Reading side-chain replacements in a minibinder against gamma-glutamylcyclotransferase

The target is gamma-glutamylcyclotransferase from Yersiniaceae: MSDTSRTYLFAYGSCMNQKSLDNTLGCASHPYFVGPGILKNHRLMFNYPSLNEPVCCANIIPMMGKSVQGAIYHLPAELLKKVDQREGVSLQRYKRQRVWVTLQDGQKIIADTYFAQVTQPTEALPSPRYRQLLLEGAHDAGVTDDYKLNLIRHLARLHPRNTNDALPVPSSI

The starting design is a minibinder of 71 residues: LAKLRKSARTKKHLLELITKELKKLEPGSPEWEQIMKEYNDALAILKNVQARIAKKIAAGDDSDNDDDPDR

Co-folded model of the target and the binder:
Amino acid sequence: MSDTSRTYLFAYGSCMNQKSLDNTLGCASHPYFVGPGILKNHRLMFNYPSLNEPVCCANIIPMMGKSVQGAIYHLPAELLKKVDQREGVSLQRYKRQRVWVTLQDGQKIIADTYFAQVTQPTEALPSPRYRQLLLEGAHDAGVTDDYKLNLIRHLARLHPRNTNDALPVPSSI
Amino acid sequence: LAKLRKSARTKKHLLELITKELKKLEPGSPEWEQIMKEYNDALAILKNVQARIAKKIAAGDDSDNDDDPDR
Repeated sequence: MSDTSRTYLFAYGSCMNQKSLDNTLGCASHPYFVGPGILKNHRLMFNYPSLNEPVCCANIIPMMGKSVQGAIYHLPAELLKKVDQREGVSLQRYKRQRVWVTLQDGQKIIADTYFAQVTQPTEALPSPRYRQLLLEGAHDAGVTDDYKLNLIRHLARLHPRNTNDALPVPSSI
Repeated sequence: LAKLRKSARTKKHLLELITKELKKLEPGSPEWEQIMKEYNDALAILKNVQARIAKKIAAGDDSDNDDDPDR
């Protein structure tokens, strides 16, 4: 019971940013940082509509053959509750789920991560501030340079959220 | 001071990556233009950080008590 006080967190969005995570935790995150991790058979998406701005934030969806890189933290359960608050778990915005993550040395661990429960069908460009948090956070996490380049390309293809009527994609797939 | 220097190094690395991506794209294409905006935004931040480093060095301030007043 007391021996399970720590749990692994896989952060793939703005929580990869150590300064941003510090603000959420109310303490330094660095002592809990393990290193980069890979979530296999999932794809990074920007389809969670932000409540505060007309933009989207990061999400992940299952997808065979795709991978998501991010930061692994091994932190106390009370600190994970603060991440739950940031992710709006009690408001059913993101759902915390356990996933298998591959560490840099090939070891596999079970980590908690977050899946958006409210999504839109079309991806939209995150705010300039969110994009900076994300890119700096990817560097903080120690993800590969190829992943950072793919992230830059992914973001560059996105459109502002308020142009969904201008997009030729209907609400049905 | 050390925090500012770390921020500058992170931005320099990101600018290097963005430059590599720009070289792969047709100049003037929509994707090139969006990535160029990302480059310019990152460069502006780097210049601001470098200016604050220079102010600390000129004032003899070696502390890490430098808060970013923009945020």

The site is mostly helical. It combines the target's nonpolar L135, L149, I152, L155 and A156 with polar and charged residues, including R131, Q132, E136, H139, D145, K148 and R153. The binder meets this surface with its first and second helices. All structures and binding effects described here are computed predictions, not experimental measurements. Each variant is compared with the reference, the best design up to that point, which is initially the starting design.

In the binder's first helix, E21 forms a salt bridge with target R153. How would E21K change the binder's engagement with the target? It greatly weakens predicted engagement, and the variant has no reliable bound arrangement. A likely reason is that lysine puts a positive charge beside the positive arginine, turning attraction into repulsion.

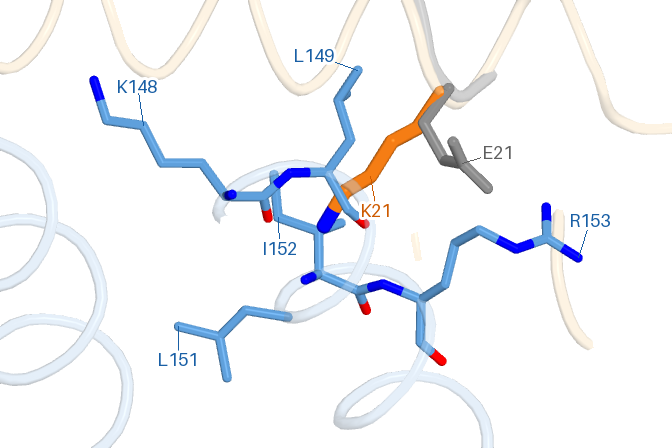
E21K is laid onto the earlier design's pose, with the old side chain gray, the new one orange, and target K148, L149, L151, I152 and R153 blue. Dashes in these pictures mark polar contacts in a single prediction; the text follows the consensus of the predictions, so the two can differ.

One turn earlier, binder L17 rests against target D145, K148 and L149. How should the L17Q variant be ranked against the reference? Far below it in predicted binding, with a placement too uncertain to yield contacts. Leucine can cover both L149 and the hydrocarbon stem of K148, a setting that probably suits a polar amide poorly.

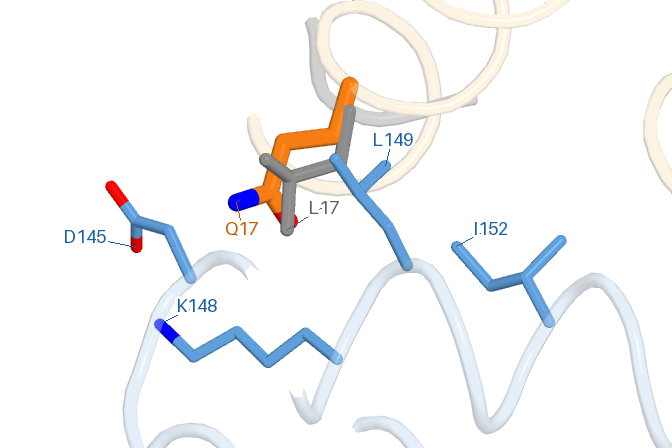
L17Q is shown with target D145, K148, L149 and I152.

L17P/Q34R replaces that same leucine along with binder Q34, which lies against target A156 from the second helix. Would dropping this variant from the panel mean missing a better binder? No, predicted binding declines sharply, and no dependable pose emerges. Proline lacks the backbone hydrogen that a helix uses for bonding and may distort the first helix, but its effect cannot be separated from that of Q34R.

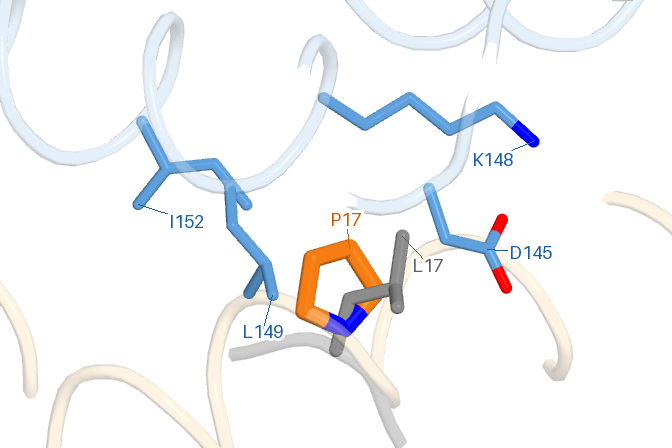
L17P is laid onto the earlier design's pose beside target D145, K148, L149 and I152.

Binder I35, in the second helix, sits against target I152 and A156. Does I35T cost us anything in binding? No, it brings a large predicted gain and becomes the reference. Threonine only grazes those residues, but binder I18 and E21 now reach target I152, and binder E31 meets target A156. The smaller side chain may let the surrounding helices settle more closely, so that giving up local contact improves the overall fit.

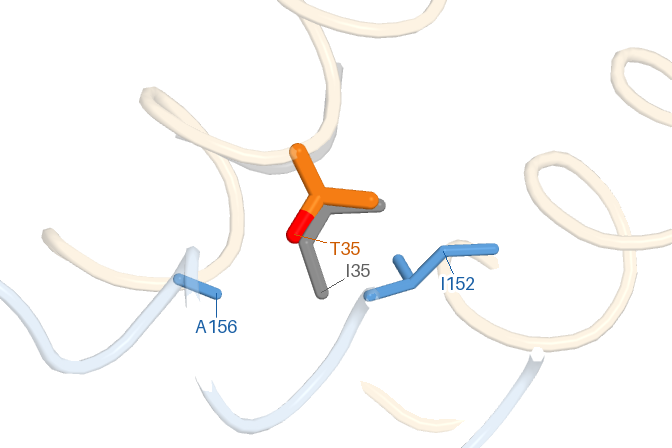
I35T is shown with target I152 and A156.

Further along that helix, binder E38 leans on target R131 and forms a salt bridge with it. Does the E38M variant enhance binding? Yes, predicted binding improves, and the reference now carries I35T/E38M. Methionine lies against target I152, L155 and A156. Binder Q34 gains a hydrogen bond to the backbone of target L158, while binder K11 loses its bond to target Q132. Covering a nonpolar patch with a flexible, nonpolar chain appears to be worth more than the old charge pair.

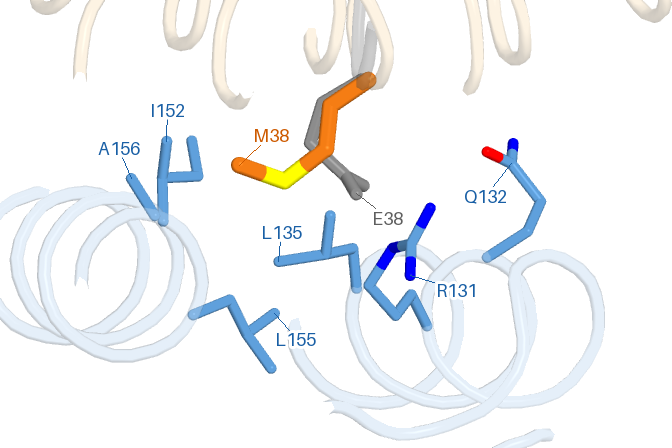
E38M is shown with target R131, Q132, L135, I152, L155 and A156.

Binder L17 still contacts target D145, K148 and L149. What is the net effect when the reference is altered to give the L17Y variant? A large net loss in predicted binding. Tyrosine keeps those neighbors and adds a hydrogen bond to D145, but binder H13 loses its hydrogen bonds to D145 and K148. The bulky ring probably disturbs the local fit by more than its new bond repays.

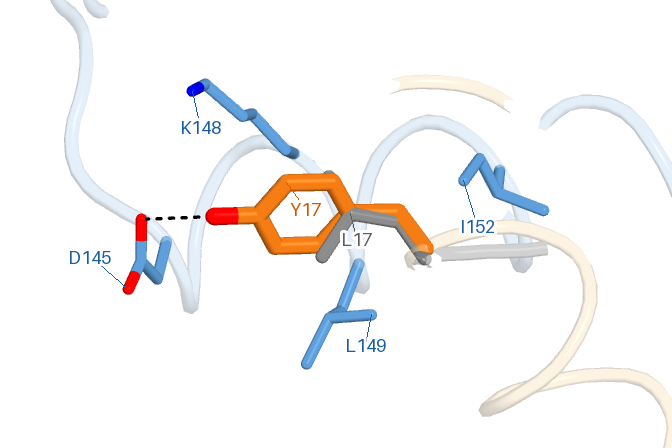
L17Y is shown with target D145, K148, L149 and I152.

Also in the first helix, binder L14 presses against target L135. How would L14F change engagement with the target? It is predicted to weaken engagement greatly. Phenylalanine keeps L135 and reaches target H139 and K148, yet packing is lost between binder K11 and target E136, and between binder E21 and target I152. The larger ring may prop the helix slightly out of position.

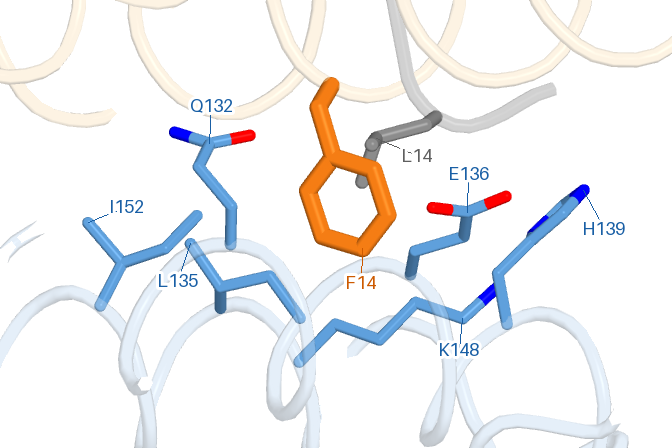
L14F is shown with target Q132, L135, E136, H139, K148 and I152.

In the current reference, binder E21 lies along target L149, I152 and R153 while keeping its salt bridge to the arginine. Where should the E21D variant rank? Far below the reference in predicted binding, and without a trustworthy pose. Aspartate retains the charge but is one carbon shorter, so it may offer less packing surface and hold that charge too near the nonpolar residues.

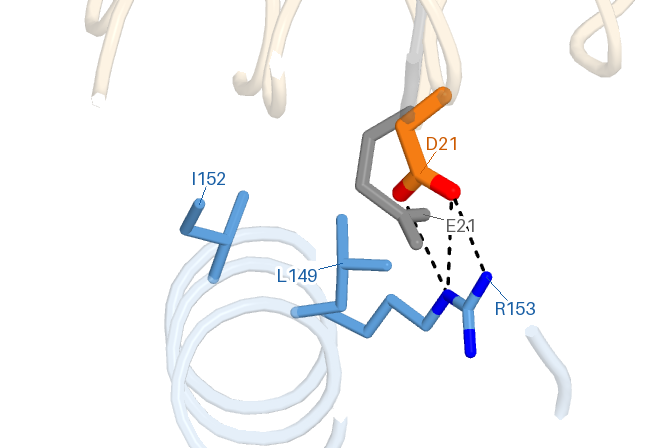
E21D is shown with target L149, I152 and R153.

Binder T35 makes only glancing contact with target I152 and A156. Would leaving out T35W mean missing a better binder? No, modelled binding falls steeply. Tryptophan spreads over target L149, I152, R153 and A156, and binder K6 gains a salt bridge to target D140. However, binder L17 loses its packing against target D145 and L149, as does binder K11 against target E136. As with the comparison of isoleucine and threonine, bulk here seems to hinder the seating of the first helix.

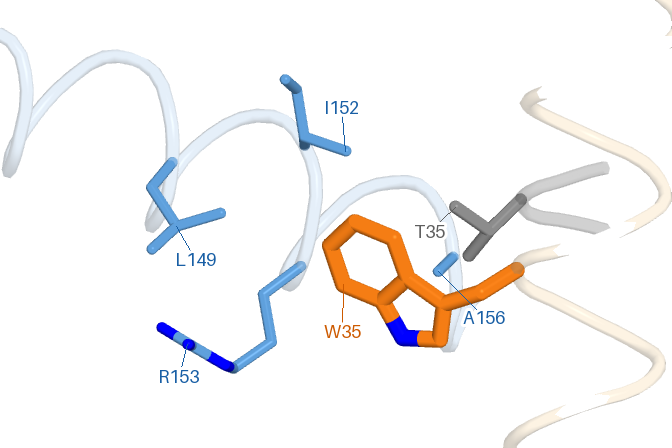
T35W is shown with target L149, I152, R153 and A156.

E21D/D41T changes the binder glutamate beside target L149, I152 and R153, together with binder D41, which forms a salt bridge from the second helix to target R131. Does the pair cost us anything? Yes, much of the predicted binding is lost, and the binder cannot be placed with confidence. E21D already fares badly alone, so this says little about D41T.

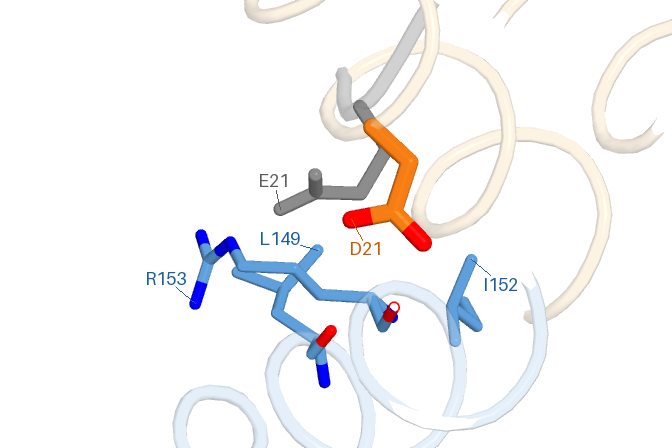
E21D is laid onto the earlier design's pose beside target L149, I152 and R153.

L17D puts an acidic side chain where the binder's leucine meets target D145, K148 and L149. Does this variant enhance binding? No, it strongly reduces predicted binding. Aspartate pairs with K148 and still touches L149, but binder H13 loses its hydrogen bonds and binder I18 leaves target I152. The salt bridge probably cannot make up for leucine's nonpolar fit, especially with acidic D145 nearby.

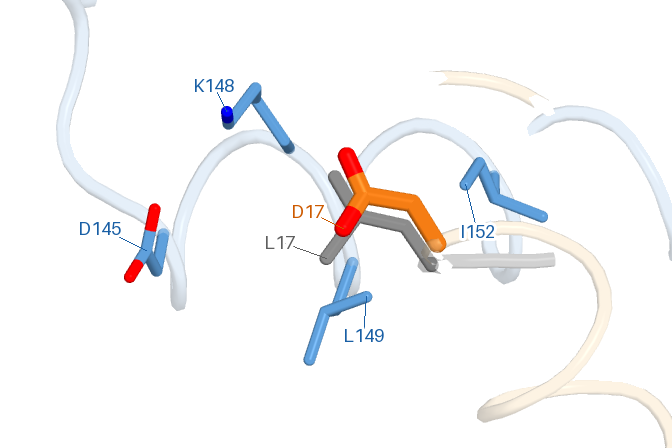
L17D is shown with target D145, K148, L149 and I152.

Binder H13 itself, in the first helix, rests on target H139 and hydrogen bonds to target D145 and K148. What is the net effect of H13D? Essentially none on predicted binding, so the reference stays. Aspartate keeps the contact with H139 and hydrogen bonds to it in place of the old partners, while binder Q34 loses its bond to the backbone of target L158. The new polar interaction may compensate. This also suggests that the lost H13 bonds alone do not explain the results at binder position 17.

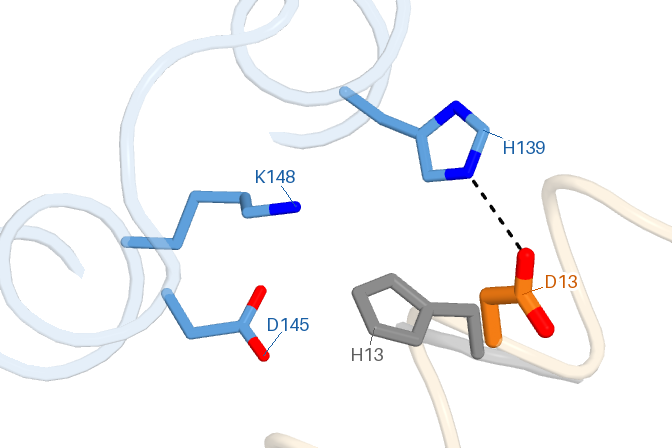
H13D is shown with target H139, D145 and K148.

On the same helix, binder K11 lies against target E136 and forms a salt bridge with it, while binder K20 just brushes target L149. How would K11M/K20N change engagement? It greatly weakens predicted engagement. Methionine only skims target L135, asparagine finds no steady partner, and the binder shifts. Binder K6 pairs with target D140, but binder E21 leaves target I152 and binder Q34 loses its bond to target L158. Removing the E136 salt bridge is a plausible cause, though neither replacement is tested alone.

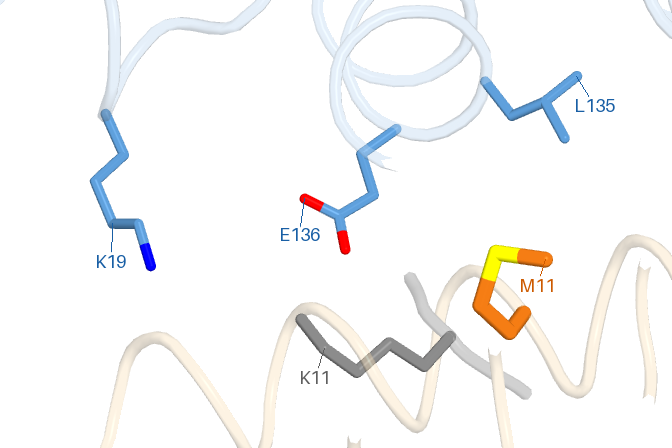
K11M is shown with target K19, L135 and E136.

E21V/A42V replaces binder E21, with its packing against target L149, I152 and R153 and its salt bridge, and binder A42, which lightly touches target Q132 from the second helix. How should this variant be ranked? Above the reference in predicted binding, so both replacements are carried forward. V21 sits against I152 and R153, while V42 still hardly meets Q132. The salt bridge is evidently dispensable in this combination. Nonpolar packing without an awkwardly placed charge could explain why valine fares differently from lysine and aspartate, but the gain belongs to the pair.

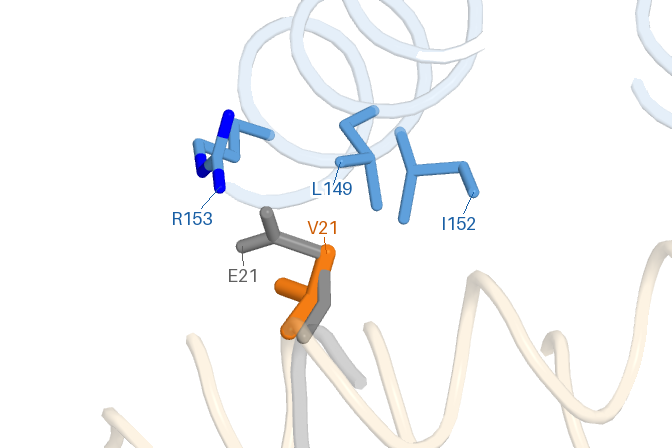
E21V is shown with target L149, I152 and R153.

L17D/P69E changes the binder leucine against target D145, K148 and L149, plus binder P69, a loop residue that grazes target K19. Would omitting this variant mean missing a better binder? No, predicted binding drops heavily. D17 again pairs with K148 and touches L149, and E69 remains at the fringe of K19. Binder T10 and V21 gain contact with target E136 and L149 respectively, and binder E31 forms a salt bridge with target R153. Meanwhile, binder H13 loses its hydrogen bonds and binder L14 leaves target E136. The result resembles L17D alone, leaving the effect of P69E unclear.

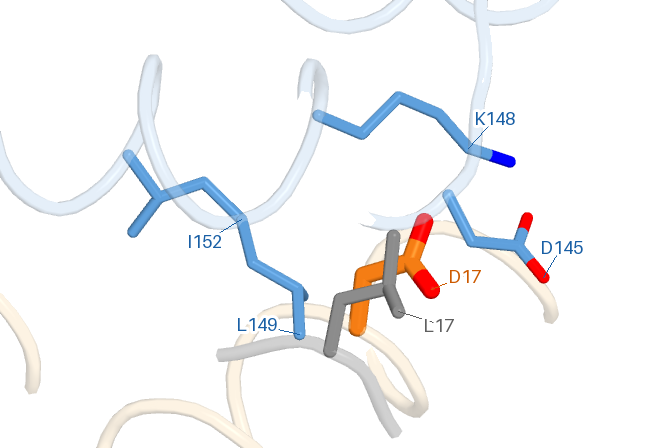
L17D is shown with target D145, K148, L149 and I152.

The best design overall carries E21V/I35T/E38M/A42V and is predicted to bind far better than the start, with a confidently modelled interface: LAKLRKSARTKKHLLELITKVLKKLEPGSPEWEQTMKMYNDVLAILKNVQARIAKKIAAGDDSDNDDDPDR

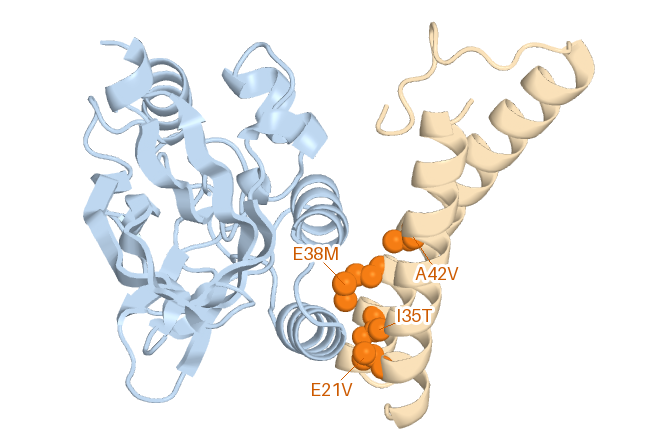
The whole final complex shows the target in pale blue and the binder in pale orange, with side chains that differ from the start as orange spheres.

Against this target, the predictions favor moderately sized nonpolar side chains at the center of the interface: leucine at binder position 14 against target L135, leucine at 17 against target D145, K148 and L149, and methionine at 38 over target I152, L155 and A156. Binder position 35 does best with the small threonine, and valine at 21 is favored when accompanied by valine at 42. Around this center, the best model keeps binder K11 paired with target E136 and binder D41 with target R131, although neither pairing is tested in isolation. Binder position 13 accepts either histidine or aspartate.

The predictions disfavor large aromatic rings at binder positions 14, 17 and 35, polar or charged residues at 17, and lysine or aspartate at 21. Proline within the first helix is also suspect. They favor side chains that let both helices sit well together, even over those that make more contacts of their own.